The target is a HicA family toxin of a type II toxin-antitoxin system, from Actinomycetes.

Target sequence: MPNFPACRGRELLAAVKRLGYTVTRQSGSHRTMEAPGRPRLLFSFHDNAEVPPGLVRKVLVRDIGLDVDTALDILKG

Starting nanobody, numbered sequentially along the chain: EVQLVESGGGLVQAGGSLRLSCVASGITISKNVLAWYRQPPGNERDWVATIVGKSTVYADSVKGRFTVSRDNAKNTLYLQMNSLEPEDTATYYCWDLNNDIWGQGTLVTVSS

This is the structural model for those sequences.
């Protein structure tokens, strides 16, 4: 079973930006991310924070709806 | 020095097709994250599609009508646009996300 890696907050941010997401609102470490036709995302971590694998998987596969191979490609960049 | 040059834009009637090209020089694009964006007249740039590794992802508004492909031998990114609608009218840009380099854009006008 492929496992998702942990990553830095900026790395997950970069991954979702590759899907057309932009930051539409920011307050402290909270960022609202939006893209047309995709669910709104709320990130609550700073760029250097470690994002655990479960959250990475949740965002890319469950929230956004990518299949696992596509999600890993998007994350790796 | 990296340069991206788009071509293939023009005037087309609704329901028609166009294929855009984005030729890269100064780098090999096979390993890069590449995207198409478009800027409708008087509006902000909107994401169209991204190719990363072997994966392609599309904005909902173009899914099923547009196809991104990459020809590594020609160092070229393509956007095949089918079933064009007037709302597809825009300047289309390619973007190399790894190098943060944009092309100059190519204008697509879709008439009703």
């Amino acid at each position: 079973m492929p496992n998702f890696p942990a990553c830095r907050g900026r790395e997950l941010l970069a991954a979702v930006k590759r899907l057309g997401y932009t930051v539409t609102r920011q307050s402290g470490s909270h960022r609202t991310m939006e893209a047309p036709g995709r669910p709104r995302l709320l990130f609550s971590f700073h760029d250097n924070a470690e994002v655990p694998p479960g959250l990475v998987r949740k965002v890319l596969v469950r929230d956004i709806g990518l299949d696992v191979d596509t999600a890993l490609d998007i994350l790796k960049g | 020095e990296v340069q991206l040059v788009e071509s293939g834009g023009g005037l087309v009637q609704a329901g028609g097709s166009l294929r855009l090209s984005c030729v890269a020089s100064g780098i090999t694009i096979s390993k890069n994250v590449l995207a198409w964006y478009r800027q409708p007249p008087g509006n902000e740039r909107d994401w169209v599609a991204t190719i990363v590794g072997k994966s392609t992802v599309y904005a909902d508004s173009v899914k099923g009508r547009f196809t991104v492909s990459r020809d590594n031998a020609k160092n070229t990114l393509y956007l095949q646009m089918n079933s064009l609608e007037p709302e597809d009218t825009a300047t289309y840009y390619c973007w190399d996300l790894n190098n943060d380099i944009w092309g100059q854009g190519t204008l697509v006008t879709v008439s009703s």

All structures and binding effects here are computed predictions, and none has been measured.

The first mutant changes G to R at position 53, in the nanobody's CDR2, and on a quick pass it seems to help predicted binding a lot. The glycine has no steady contact with the target. The arginine lies against the target's helical D73 and K76 and hydrogen bonds to the backbone of its last residue, G77. Next door, the backbones of the nanobody's K54 and S55 gain hydrogen bonds to D73. Arginine probably suits this spot because its long stem can pack along the helix while its tip reaches the backbone beyond. This mutant becomes the running best.

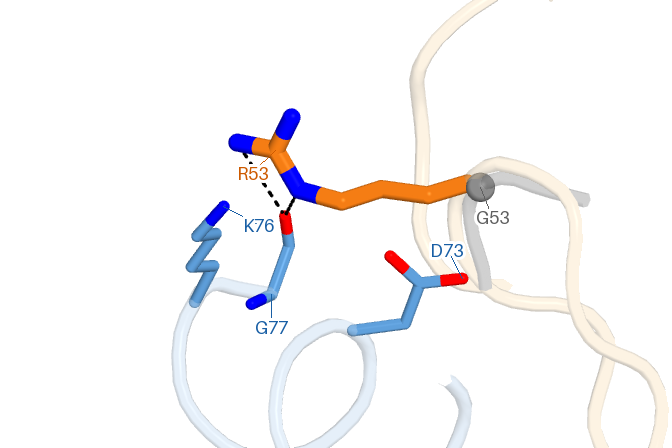
G to R at position 53 beside target D73, K76 and G77, with the old side chain gray, the new one orange and target residues blue. These views use one predicted model apiece and draw its polar contacts as dashes; the text counts only contacts that most of the models share.

Swap in V to I at position 33 (CDR1), with S to D at 55 and V to Y at 57 (both CDR2), and the nanobody ends up a much weaker predicted binder. In the running best, V33 rests on the target's R18 and G77, S55 sits against T70 and hydrogen bonds to D73, and V57 covers L19. The mutant has no reliable pose, so its contacts can't be read. An aspartate facing D73 could be repelled, and a tyrosine could crowd L19, but neither is tested alone. All three changes are dropped.

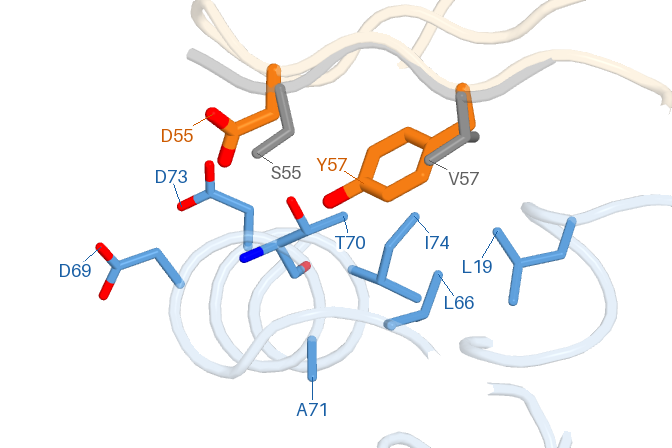
V to Y at position 57 and S to D at 55, laid onto the earlier pose, with target L19, T70, D73 and nearby residues.

With V to Y at position 33, R to W at 53 and S to L at 55, the nanobody likely ranks far below the running best in predicted binding. Again the model can't place it with confidence. Rings at 33 and 53 may be too bulky around the target's G77, and leucine lacks the hydroxyl that S55 offers to D73. Any of these could be responsible, and none is kept.

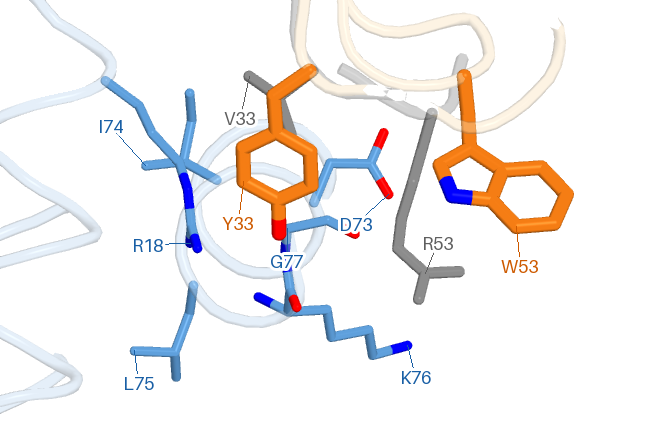
V to Y at position 33 and R to W at 53, laid onto the earlier pose, with target R18 and D73 through G77.

A quick pass on L to S at position 97, in CDR3, suggests no real effect on predicted binding. The leucine lies against the target's R18, while the shorter serine only grazes it. That packing apparently contributes little in this setting. The running best keeps its leucine.

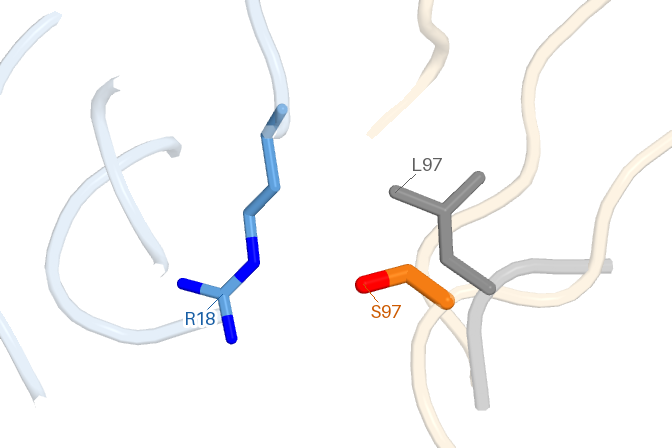
L to S at position 97, with target R18.

Put in T to A at position 28 and V to A at 33, both in CDR1, and the result is a weaker predicted binder. Position 28 has no steady target contact with either residue. At 33, trimming valine to a methyl group loses the contact with the target's R18 and G77. That is the visible difference and a plausible cause, though the change at 28 can't be excluded. The mutant is set aside.

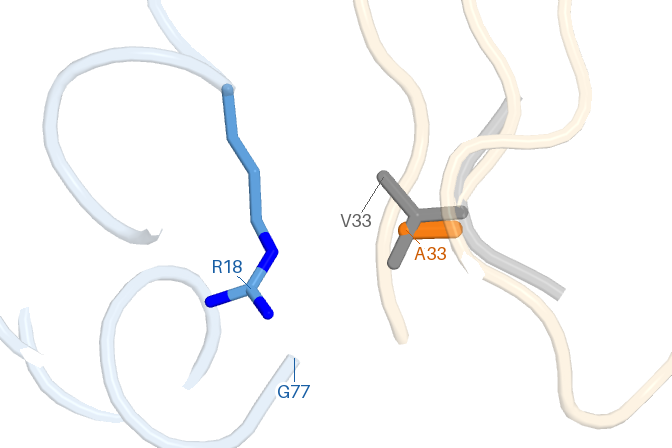
V to A at position 33, with target R18 and G77.

With V to A at position 52 and Y to F at 58, both in CDR2, the nanobody is expected to bind far worse than the running best. No dependable pose emerges. V52 normally nestles against the target's D73, I74 and G77, whereas Y58 only brushes R38. Shrinking the well-packed valine seems the likelier problem, although losing the tyrosine hydroxyl might also matter. Both original residues stay.

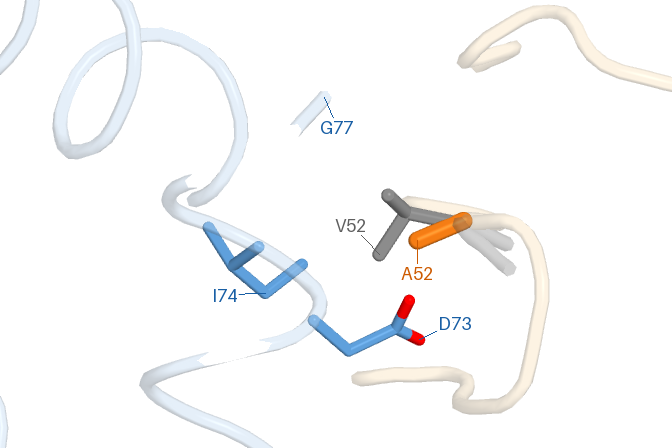
V to A at position 52, with target D73, I74 and G77.

Next come R to E at position 53, S to A at 55 and Y to N at 58, which together seem to hurt predicted binding badly. The model finds no convincing placement. Glutamate would put a negative charge near the target's D73, alanine removes the hydroxyl that bonds to that same aspartate, and asparagine gives up an aromatic ring at the edge of the interface. The damage can't be divided among them, and the running best stands.

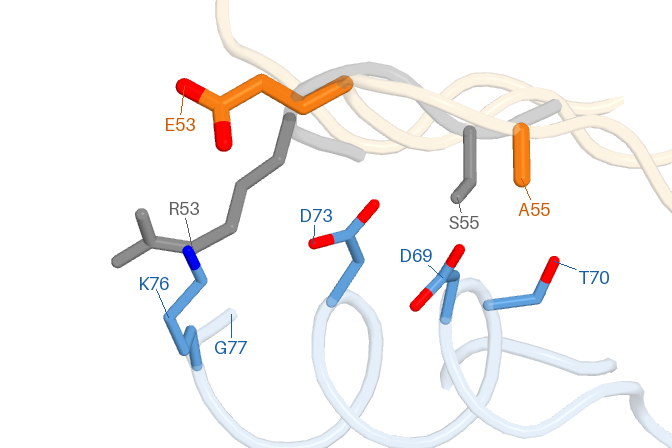
S to A at position 55 and R to E at 53, with target D69, T70, D73, K76 and G77.

Swap in T to E at position 28, N to R at 32 and V to A at 33, all in CDR1, and predicted binding ends up weaker. Positions 28 and 32 make no steady target contact before or after. This time A33 does reach the target's R18 and G77, and the nanobody's N98 even gains a hydrogen bond to R18. The contacts don't explain the drop, which also shows that lost contact at 33 can't account for every weaker alanine mutant. These changes are discarded.

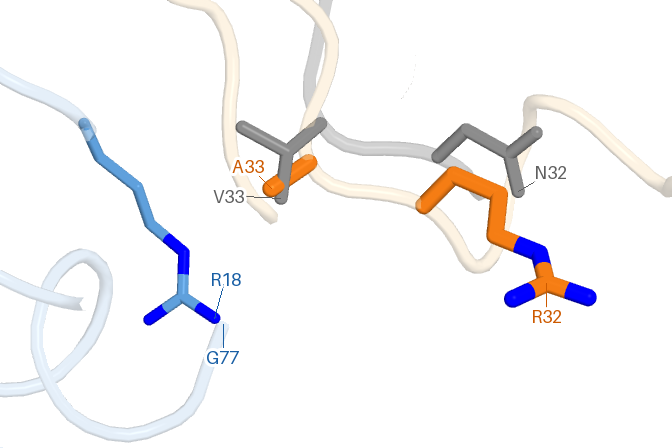
V to A at position 33 and N to R at 32, with target R18 and G77.

With V to A at position 33 and L to S at 97, the nanobody likely ranks above the running best as a predicted binder. A33 keeps contact with the target's G77 but lets go of R18. S97 both touches R18 and hydrogen bonds to it, and the nanobody's framework W47 gains a hydrogen bond to the R18 backbone.

Serine at 97 is neutral alone, and the earlier alanine mutants, which keep L97, score as weaker binders. So the benefit appears to depend on the pairing. Perhaps shrinking both side chains lets R18 settle where polar partners can reach it. Both changes go into the running best.

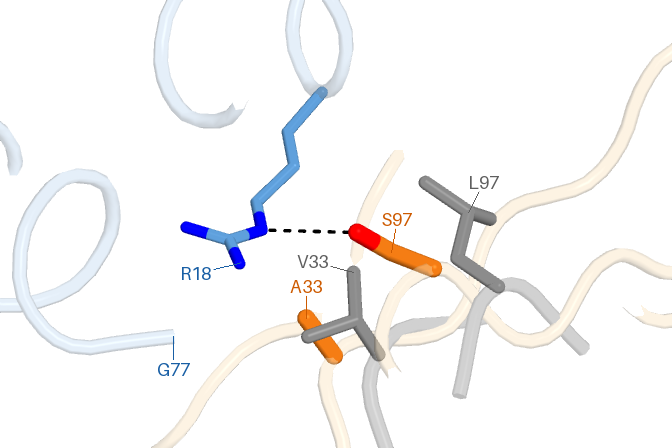
V to A at position 33 and L to S at 97, with target R18 and G77.

A quick pass on V to K at position 52, R to N at 53 and S to Q at 97 points to a large loss of predicted binding. K52 still touches the target's I74 and bonds to the K76 backbone, but it brings a positive charge close to R18. N53 packs and bonds at D73, without the arginine's reach to K76 and G77. Q97 keeps a hydrogen bond to R18 and adds one to the backbone of target A14.

Meanwhile, the nanobody's A33 loses G77, and W47 loses both its bond to R18 and its contact with R38. The new hydrogen bonds apparently can't offset charge repulsion and disturbed packing. Nothing is carried forward.

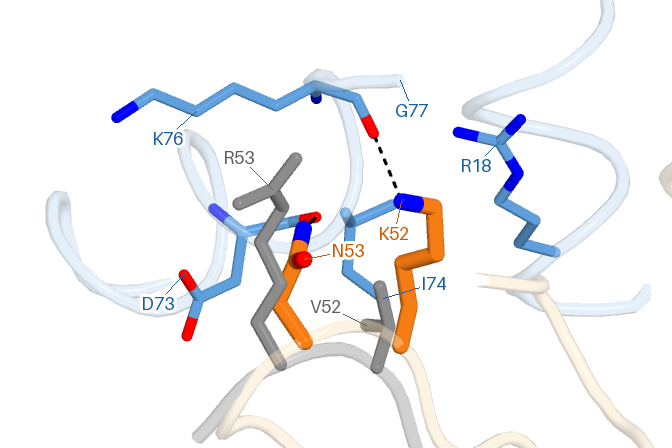
V to K at position 52 and R to N at 53, with target R18, D73, I74, K76 and G77.

Make the changes T to D at position 28, A to V at 33 and S to A at 97, and you get a weaker predicted binder. Position 28 stays clear of the target. V33 regains contact with the target's R18, but A97 has no hydroxyl and loses its hold on that arginine. The bond from W47 to the R18 backbone disappears, as does the one from the K54 backbone to D73. This fits the idea that A33 and S97 work together, and the running best retains both.

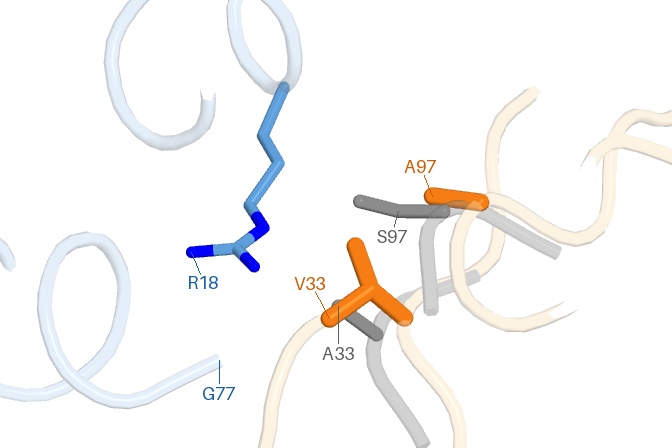
A to V at position 33 and S to A at 97, with target R18 and G77.

With T to I at position 28 and I to V at 29 in CDR1, plus T to V at 50 in CDR2, the nanobody is expected to bind better than the running best. Neither 28 nor 29 has steady target contact before or after. V50 lies against the target's R18 as the threonine did, but gives up the hydrogen bond to its backbone. S97 also stops packing against R18, while still hydrogen bonding to it.

The contacts offer no clear reason for the gain. Valine may suit the nonpolar stem of R18, or the CDR1 changes may adjust the loop's shape. All three are carried forward in the new running best, with no way to credit just one.

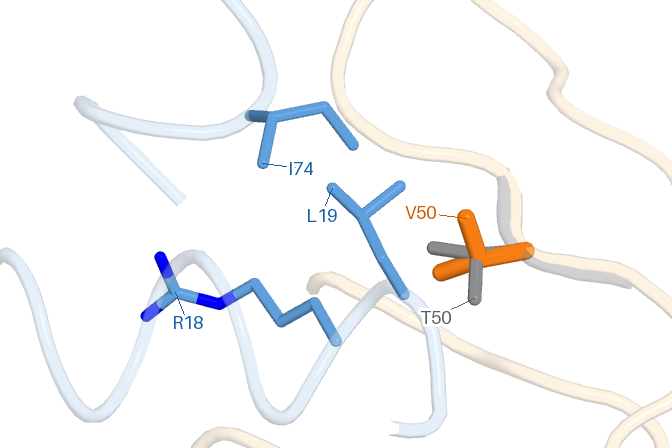
T to V at position 50, with target R18, L19 and I74.

R to P at position 53 with S to G at 55 seems, on a quick pass, to hurt predicted binding severely. P53 touches only the target's D73, and G55 just skims T70, with the serine's hydrogen bonds to D73 gone. The whole pose shifts, separating the nanobody's A33 from R18, W47 from R38 and V52 from G77. Proline restricts a backbone and glycine loosens it, so the loop may lose its shape along with its side-chain contacts. Neither change is kept.

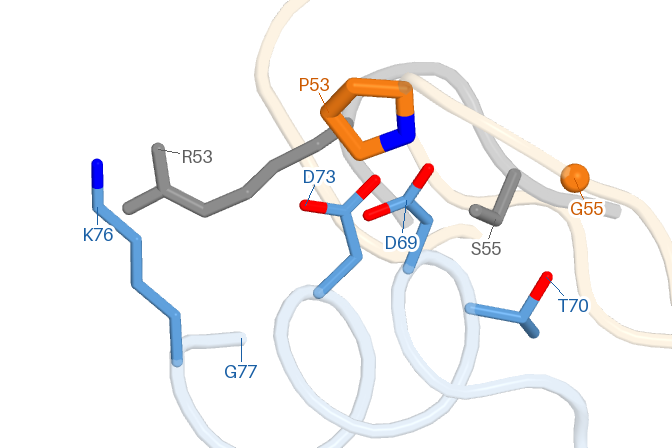
S to G at position 55 and R to P at 53, with target D69, T70, D73, K76 and G77.

Swap in R to V at position 53 alone, and the nanobody ends up weaker in predicted binding. Valine still rests on the target's D73, but loses the contact with K76 and the hydrogen bond to G77. This isolates the arginine's value and suggests that packing against D73 supplies only part of it. R53 stays.

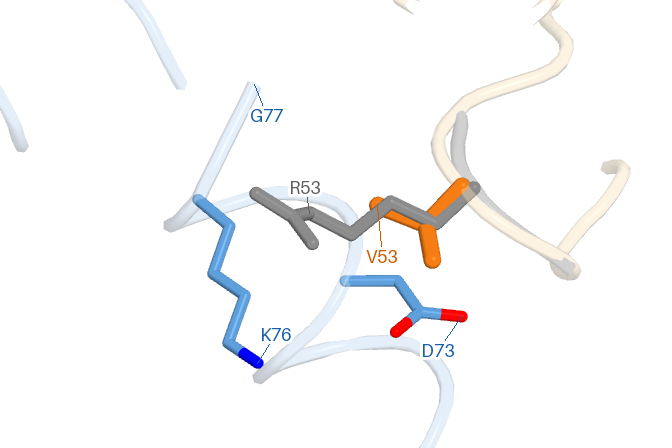
R to V at position 53, with target D73, K76 and G77.

With R to I at position 53, the nanobody likely falls below the running best in predicted binding. Isoleucine makes only glancing contact with the target's G77 and none that holds with D73 or K76. A little more hydrophobic bulk apparently can't replace a long, flexible side chain with a hydrogen-bonding tip. The arginine is retained.

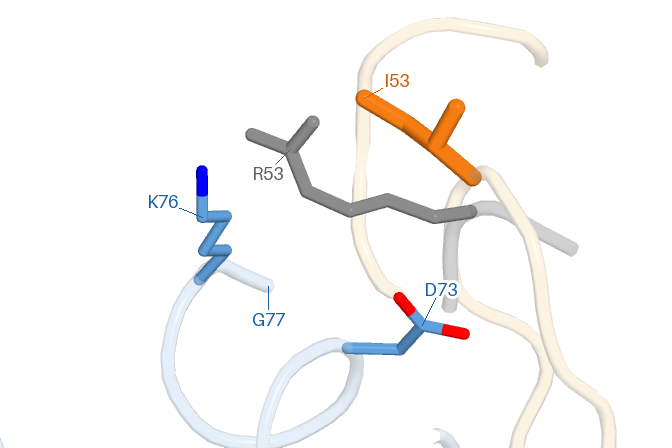
R to I at position 53, with target D73, K76 and G77.

A quick pass on K to H at position 54, in CDR2, comes out about neutral for predicted binding. The lysine hardly meets the target's D73, while the histidine hydrogen bonds to it through its backbone. Lysine makes that same bond in earlier designs, so the side chain probably matters little here. The running best keeps K54.

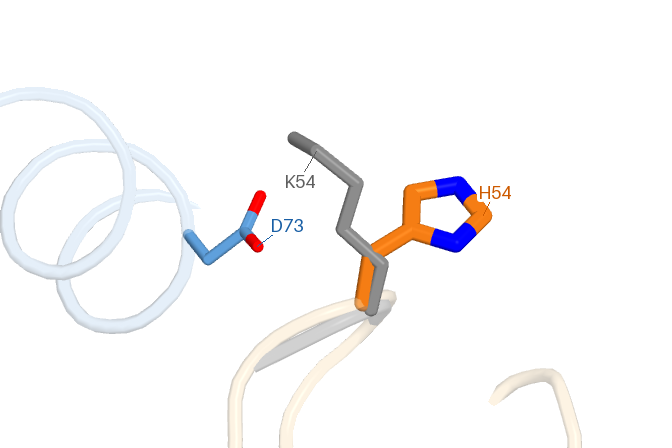
K to H at position 54, with target D73.

The best design overall carries T to I at position 28, I to V at 29, V to A at 33, T to V at 50, G to R at 53 and L to S at 97. Its modelled interface is confident, and it is predicted to bind far better than the starting nanobody.

Final sequence: EVQLVESGGGLVQAGGSLRLSCVASGIIVSKNALAWYRQPPGNERDWVAVIVRKSTVYADSVKGRFTVSRDNAKNTLYLQMNSLEPEDTATYYCWDSNNDIWGQGTLVTVSS

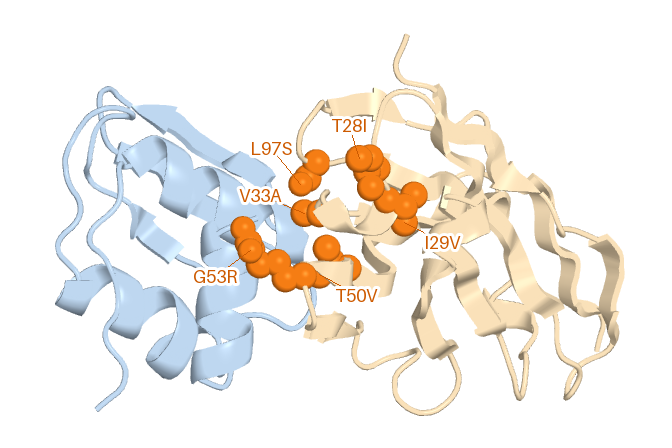
The whole final complex, with the target pale blue, the nanobody pale orange and the side chains that differ from the start as orange spheres.

The predictions favor a binder that grips two neighboring patches of this target. Along the stretch from T70 to G77, the best-supported choice is arginine at nanobody position 53, long enough to pack past D73 and K76 and bond to the G77 backbone. Beside it, they favor a compact hydrophobic valine at 52 against I74 and a small hydrogen-bonding serine at 55 facing D73, though those positions are only varied in combination with others.

Around the target's R18 and L19, the favored arrangement pairs a small alanine at nanobody position 33 with a serine hydroxyl at 97. W47 bonds to the R18 backbone and covers L19, G20 and R38, while valines at 50 and 57 lie against R18 and L19 respectively. The predictions argue against short hydrophobic replacements at 53. More tentatively, they disfavor positive charge at 52, acidic residues facing D73, bulky rings at 33, 53 or 57, and proline with glycine in the CDR2 turn.